# Tuning a nanobody against a bacterial cytokinin riboside 5'-monophosphate phosphoribohydrolase

The target is a bacterial cytokinin riboside 5'-monophosphate phosphoribohydrolase.

Target sequence: MRRLAVYCGASMGADPAYAAAADALGAAIAERGIGLVYGGGRLGLMGVVADSALRHGGEAHGVIPQALVDLEAAHRGLTELHVVTTMHERKAKMTELCDAFVALPGGIGTLDELFEAWTWNALGYHAKPFALLDVGGFWRGLTGFLDTVAESGFMSGPRRAQLLYAEGVDEALDLLTDATARAERKVVL

Starting nanobody, numbered sequentially along the chain: QVQLQESGGGLVQPGGSLRLSCAASGSFSRFSAMGWYRQDPGKGRELVALIFSLGDIYYAGSVKGRFTISRDNAKNTVYLEMSSLKPEDTAVYYCNAVETLRRRRPKSFWGQGTQVTVSS

Predicted complex (target, then binder):
Amino acid sequence: MRRLAVYCGASMGADPAYAAAADALGAAIAERGIGLVYGGGRLGLMGVVADSALRHGGEAHGVIPQALVDLEAAHRGLTELHVVTTMHERKAKMTELCDAFVALPGGIGTLDELFEAWTWNALGYHAKPFALLDVGGFWRGLTGFLDTVAESGFMSGPRRAQLLYAEGVDEALDLLTDATARAERKVVL
Amino acid sequence: QVQLQESGGGLVQPGGSLRLSCAASGSFSRFSAMGWYRQDPGKGRELVALIFSLGDIYYAGSVKGRFTISRDNAKNTVYLEMSSLKPEDTAVYYCNAVETLRRRRPKSFWGQGTQVTVSS
């Protein structure tokens, strides 16, 4: 796994554990030699993960719409900043740059990004793995509802199982690294 | 057990200044982050300022430019310098420290809080 896309909030949230998890994730991906791909912002958990990756000697690749640059939301210290026009282009470019995806706590934009990555996988546009990094039970309501979706017949059991789940940074990275390696072997065969 | 003790709260006029202190009972080296949160009665807890062990600092938009967070590792103390205080800054201020273990859930430690009241 060469690059990991991180979806996360543009705010810090109410629980100090969210920022601590973002900091730990940025440190861990940098120490493993994994490049960060993210939304390019300086605010909230986005800023925390990027600053942590850079401080630990890692690369940070941001993808941000011009409108957010104009609002002074862009991170200015990144290895590379891709400025795009639309949110559709942002999500597409992030998918292109990464080998896997992980979601930290976040809002509706984080959910949008995660579910698009999952839907594109389901449609065959990519074979890249994706995971939730749960912090303090933040994702339990969603995982419970996704079980309901599958049990109700709107998603197959194998499809539901594609969304990996971890409660620790190293656990998430180990799962995604193993899943990326399996996806690459299938392509070669 | 980690214990956090806040001090420095009180009553101040609009435009005034206060310095909050938070002393930890153990070495700061075990914490990945320390910060200040505030809460009005009946409302949720809001981040005010956050400092990471490697020096990255974040502020709430409402306090940026008026508040400064710092830490003194020799004294195991984190500070919040508050200036240009407004009535909206009235709240109980809580110190927080987070210990992040890569293979375990982060542990969060809270102080008991100190009241800041900005009133003419």

Every structure and outcome here comes from computer prediction, and none has been measured in the lab.

## 1. What does isoleucine in place of the binder's Thr100 do?

Prediction: The variant ranks lower than the starting design. Thr100, in CDR3, only grazes the target's Ala20 and Ala24, yet with isoleucine the nanobody cannot be placed reliably. Such faint contacts do not explain the drop.

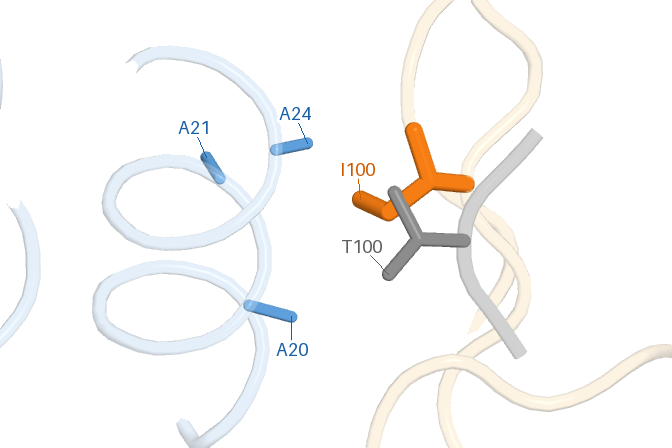
Isoleucine (orange) in place of Thr100 (gray), with the target's Ala20, Ala21 and Ala24 in blue. Throughout, dashed lines are the polar contacts of just the one model drawn; a bond that most other predictions lack is treated as absent in the text.

## 2. What about threonine in place of the binder's Ser108?

Prediction: Predicted affinity rises sharply, and this variant becomes the incumbent, the design that new mutations build on and are compared with. Serine at this CDR3 position hardly reaches the target's Pro16, whereas threonine rests against it and hydrogen bonds to neighboring Asp15.

The binder's Tyr37 also gains contact with target Ala14 and Asp15, and its Leu50 with Pro16. Threonine keeps the hydroxyl and adds a methyl group, which may help seat this whole patch.

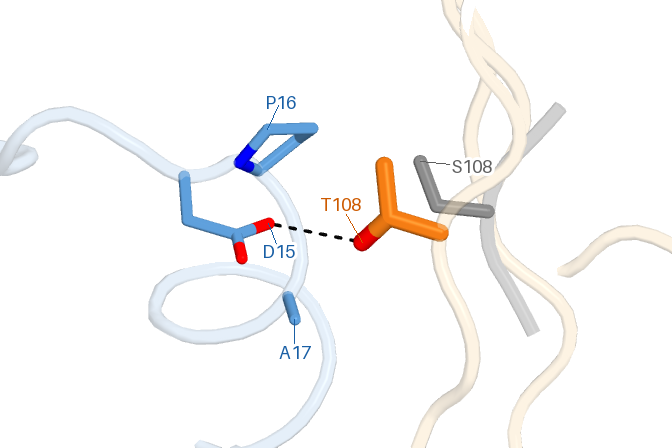
Threonine in place of Ser108, beside the target's Asp15, Pro16 and Ala17.

## 3. How does methionine fare in place of the binder's Tyr58?

Prediction: It is a much poorer predicted binder. Tyr58, in CDR2, lies against the target's Met12 and Val48 and hydrogen bonds to its Asp51. Methionine keeps the nonpolar contacts but loses that bond, probably part of the cost. Elsewhere, the binder's Phe52 loses target Ala20, and its Arg102 loses a backbone bond to target Val169.

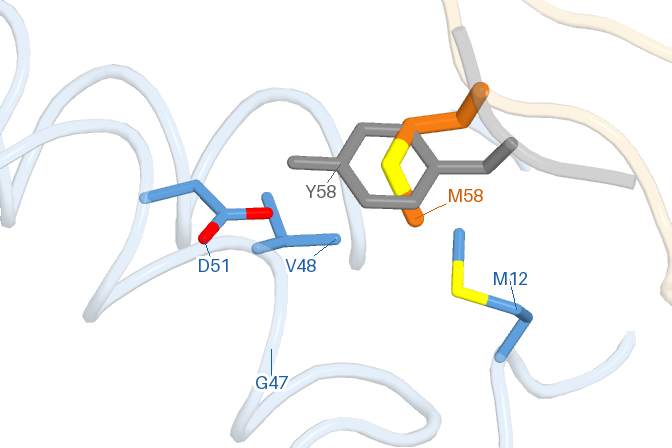
Methionine in place of Tyr58, with the target's Met12, Gly47, Val48 and Asp51.

## 4. What happens with aspartate in place of the binder's Leu50?

Prediction: The variant ranks far lower. Leu50, in CDR2, touches the target's Pro16, and with aspartate no dependable binding arrangement emerges. A proline ring likely offers a carboxylate nothing in return for the water it must shed.

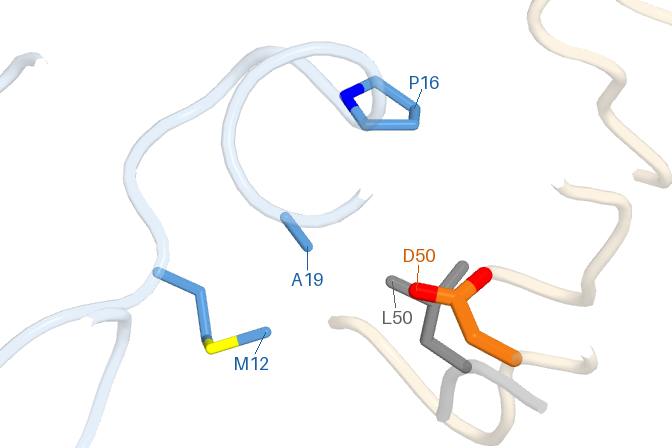
Aspartate in place of Leu50, near the target's Met12, Pro16 and Ala19.

## 5. What does asparagine do in place of the binder's Thr108?

Prediction: It underperforms the incumbent in silico. Asparagine still bonds to the target's Asp15 and touches Pro16, but the contacts that the binder's Tyr37 and Leu50 gained with threonine disappear. The binder's Asp56 also comes near the like-charged target Asp51. Threonine's compact, branched shape seems to matter alongside its hydrogen bond.

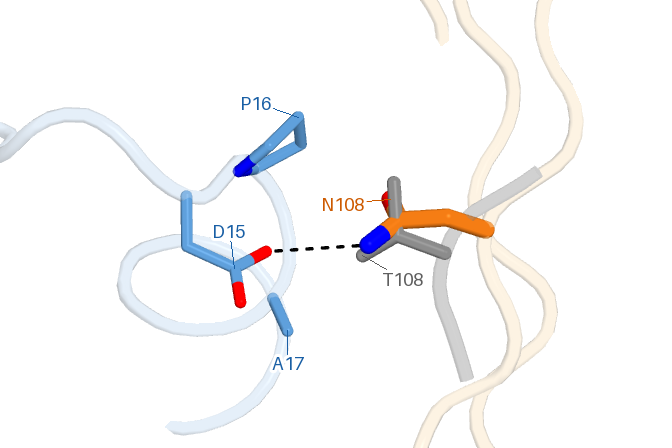
Asparagine in place of Thr108, beside the target's Asp15, Pro16 and Ala17.

## 6. How about arginine in place of the binder's Tyr58?

Prediction: The variant ranks about level with the incumbent, so tyrosine stays. Arginine replaces the hydrogen bond to target Asp51 with a salt bridge. It gives up the target's Met12 but keeps Val48, touches Gly47 and bonds to the backbone of Arg42. A long side chain with a hydrogen-donating tip can apparently stand in for tyrosine.

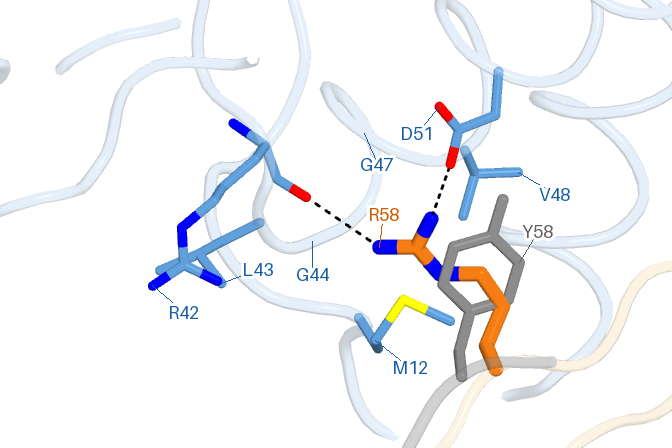
Arginine in place of Tyr58, among target residues including Arg42, Gly47, Val48 and Asp51.

## 7. What follows from tyrosine in place of the binder's Asn96?

Prediction: Predicted affinity falls steeply. Both residues, at the base of CDR3, touch the target's Pro16. With tyrosine, the binder's Leu50 loses that proline, while its Tyr37 gains a hydrogen bond to the backbone of target Gly13. The larger ring may disturb the fit around Pro16.

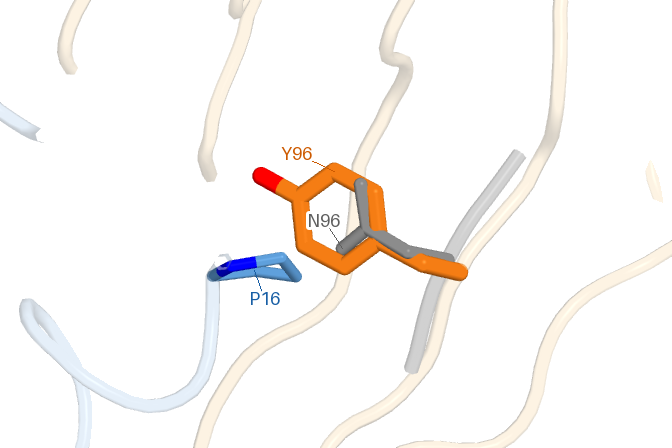
Tyrosine in place of Asn96, next to the target's Pro16.

## 8. How does leucine fare in place of the binder's Thr108?

Prediction: This is a poorer predicted binder. Leucine touches the target's Pro16 and Ala17 but cannot hydrogen bond to Asp15. As with asparagine, the binder's Tyr37 and Leu50 lose their added contacts, so nonpolar bulk seems an inadequate substitute for threonine's fit.

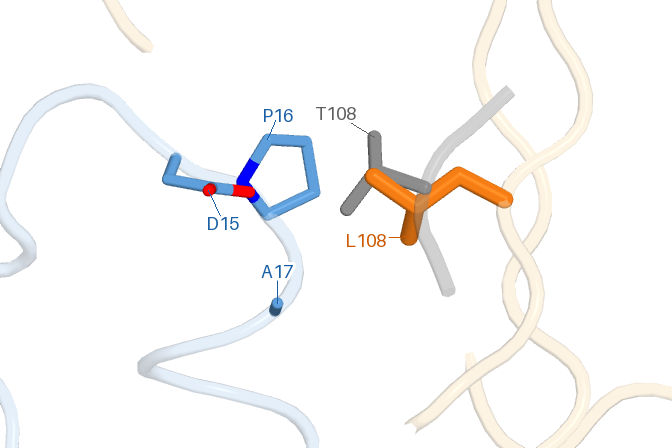
Leucine in place of Thr108, beside the target's Asp15, Pro16 and Ala17.

## 9. What about leucine in place of the binder's Tyr58?

Prediction: It underperforms by a wide margin in silico. Like methionine, leucine keeps the target's Met12 and Val48 but offers Asp51 no hydrogen bond. The binder's Arg102 also loses contact with target Ala28 and backbone bonds to Val169 and Asp170, suggesting that the effect spreads to CDR3.

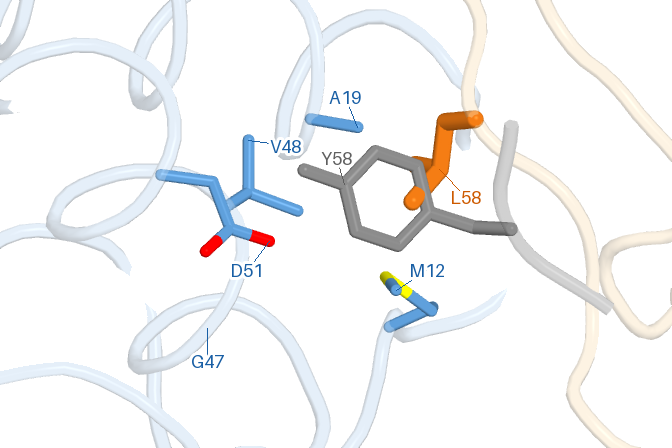
Leucine in place of Tyr58, with target residues including Met12, Val48 and Asp51.

## 10. What does lysine do in place of the binder's Phe52?

Prediction: The variant ranks far below the incumbent. Phe52, in CDR2, covers Ala19, Ala20 and Asp23 on a target helix, and the lysine variant yields no trustworthy complex. Lysine could in principle pair with Asp23, but the alanine surface probably suits a flat, nonpolar ring better.

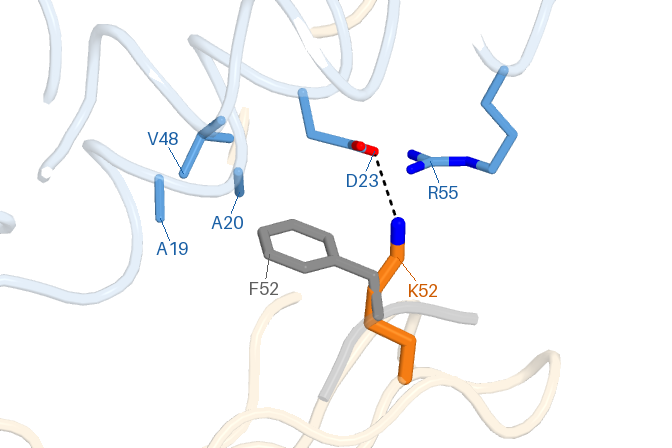
Lysine in place of Phe52, near target residues including Ala19, Ala20 and Asp23.

## 11. What happens with phenylalanine in place of the binder's Leu50?

Prediction: Predicted affinity falls a long way. Leucine touches the target's Pro16, while phenylalanine leaves the nanobody's placement uncertain. Taken with the aspartate result, this suggests that the site is sensitive to size and shape as well as polarity.

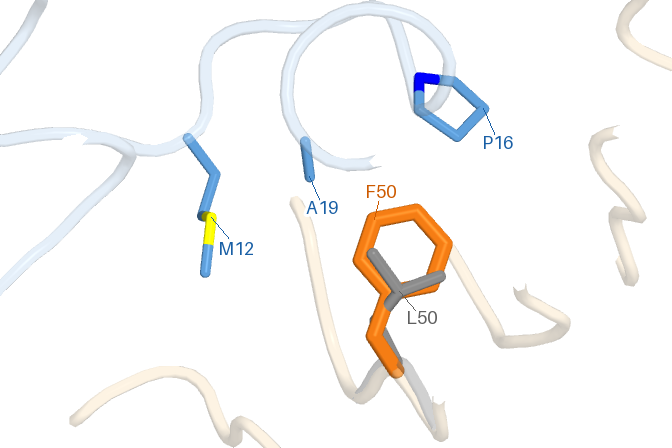
Phenylalanine in place of Leu50, near the target's Met12, Pro16 and Ala19.

## 12. How about phenylalanine in place of the binder's Tyr58?

Prediction: It ranks lower. The mutation removes only the hydroxyl. The ring touches the target's Met12, Gly47, Val48 and Asp51, but the hydrogen bond is gone, the most direct hint that this bond contributes. The binder's Arg102 also loses its salt bridge to target Asp170.

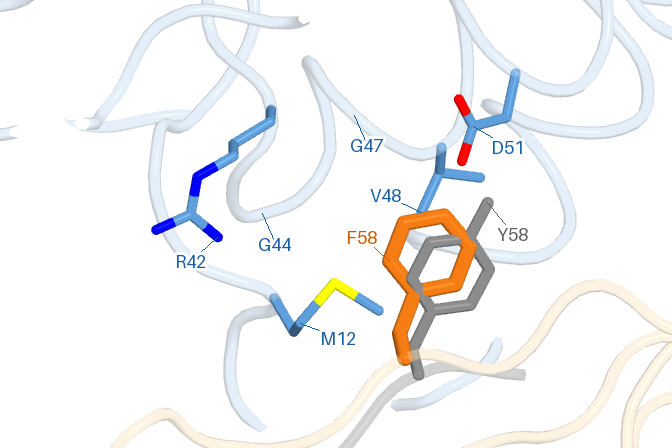
Phenylalanine in place of Tyr58, with target residues including Met12, Gly47, Val48 and Asp51.

## 13. What follows from isoleucine in place of the binder's Tyr58?

Prediction: The variant underperforms in silico. Isoleucine holds on to the target's Met12 alone, losing Val48 and the bond to Asp51. The contacts do not explain why it costs less than methionine or leucine.

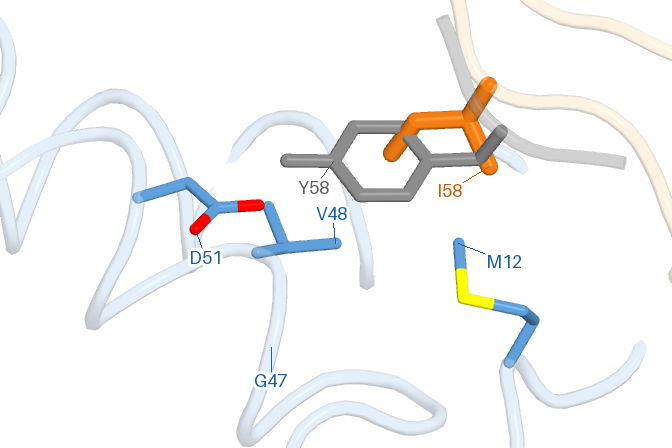
Isoleucine in place of Tyr58, with the target's Met12, Gly47, Val48 and Asp51.

## 14. What does leucine do in place of the binder's Pro106?

Prediction: It is a much better predicted binder and becomes the incumbent, with Thr108 retained. Proline at this CDR3 position touches the target's Ala17 and Val135. Leucine leaves Val135 and spreads over Ala17, Ala20 and Ala21, whose small methyl groups leave room for a larger nonpolar partner.

The loop also rearranges. The binder's Arg103 gains backbone bonds to target Val169 and Asp170, and its Arg104 reaches target Ala28, while its Arg102 releases Ala28, Glu31 and Val169. Both the new packing and a backbone freed from proline's constraint may contribute.

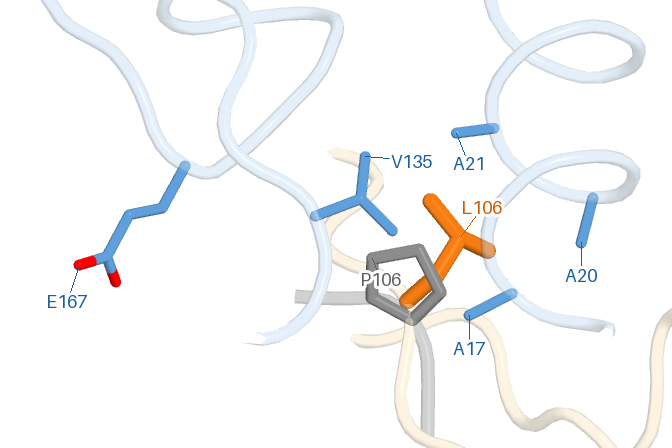
Leucine in place of Pro106, with the target's Ala17, Ala20, Ala21, Val135 and Glu167.

## 15. How does methionine fare in place of the binder's Arg104?

Prediction: Predicted affinity falls. Arg104, in CDR3, forms salt bridges with the target's Glu31 and Asp170. Methionine preserves its packing against target Ala28, Val169 and Asp170 and its backbone bond to Val169, and even adds Ala24. The missing charge is therefore the likely cause.

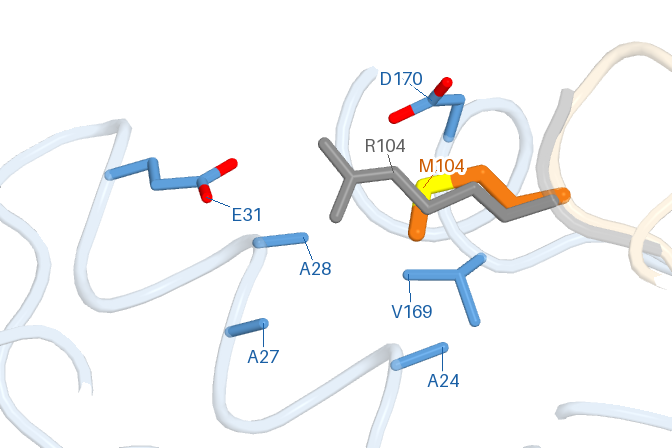
Methionine in place of Arg104, among target residues including Ala28, Glu31, Val169 and Asp170.

## 16. What about methionine in place of the binder's Thr108?

Prediction: The variant ranks far lower. In the incumbent, Thr108 touches the target's Pro16 and hydrogen bonds to both Asp15 and the backbone of Ala17. Methionine touches Pro16 and Ala17 but makes neither bond.

The binder's Leu50 and Val98 also lose Pro16, as if the long side chain pries this patch open. New CDR2 contacts with the target's Val48 and Arg55 apparently do not compensate.

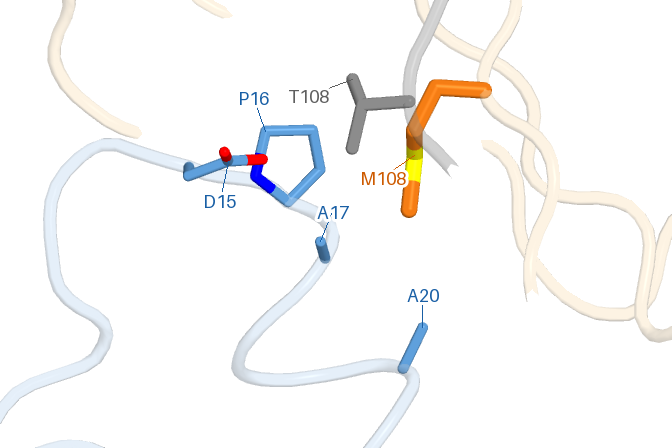
Methionine in place of Thr108, beside the target's Asp15, Pro16, Ala17 and Ala20.

## What this target wants from a binder

The best design carries threonine in place of Ser108 and leucine in place of Pro106. It ranks far higher than the start, and its interface is predicted with confidence.

Final sequence: QVQLQESGGGLVQPGGSLRLSCAASGSFSRFSAMGWYRQDPGKGRELVALIFSLGDIYYAGSVKGRFTISRDNAKNTVYLEMSSLKPEDTAVYYCNAVETLRRRRLKTFWGQGTQVTVSS

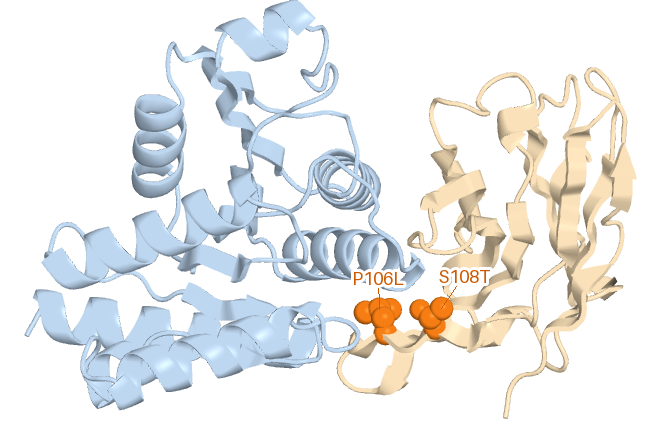
The final complex, with the target pale blue, the binder pale orange and its Leu106 and Thr108 side chains as orange spheres.

The predictions favor a close fit around the target's Pro16, made by the binder's Tyr37, Leu50, Asn96, Val98, Thr108 and Trp110. Position 108 does best with threonine, a small, branched hydrogen-bonding residue. Along the target's adjoining alanine-rich helix, they favor nonpolar cover from the binder's Phe52 and Leu106.

They also favor partners for the target's acidic residues: tyrosine or arginine at binder position 58 to meet Asp51, and arginine at 104 to pair with Glu31 and Asp170.

On the binder, the predictions argue against aspartate or phenylalanine at 50, lysine at 52, purely nonpolar side chains at 58, tyrosine at 96, isoleucine at 100, methionine at 104 and longer side chains at 108.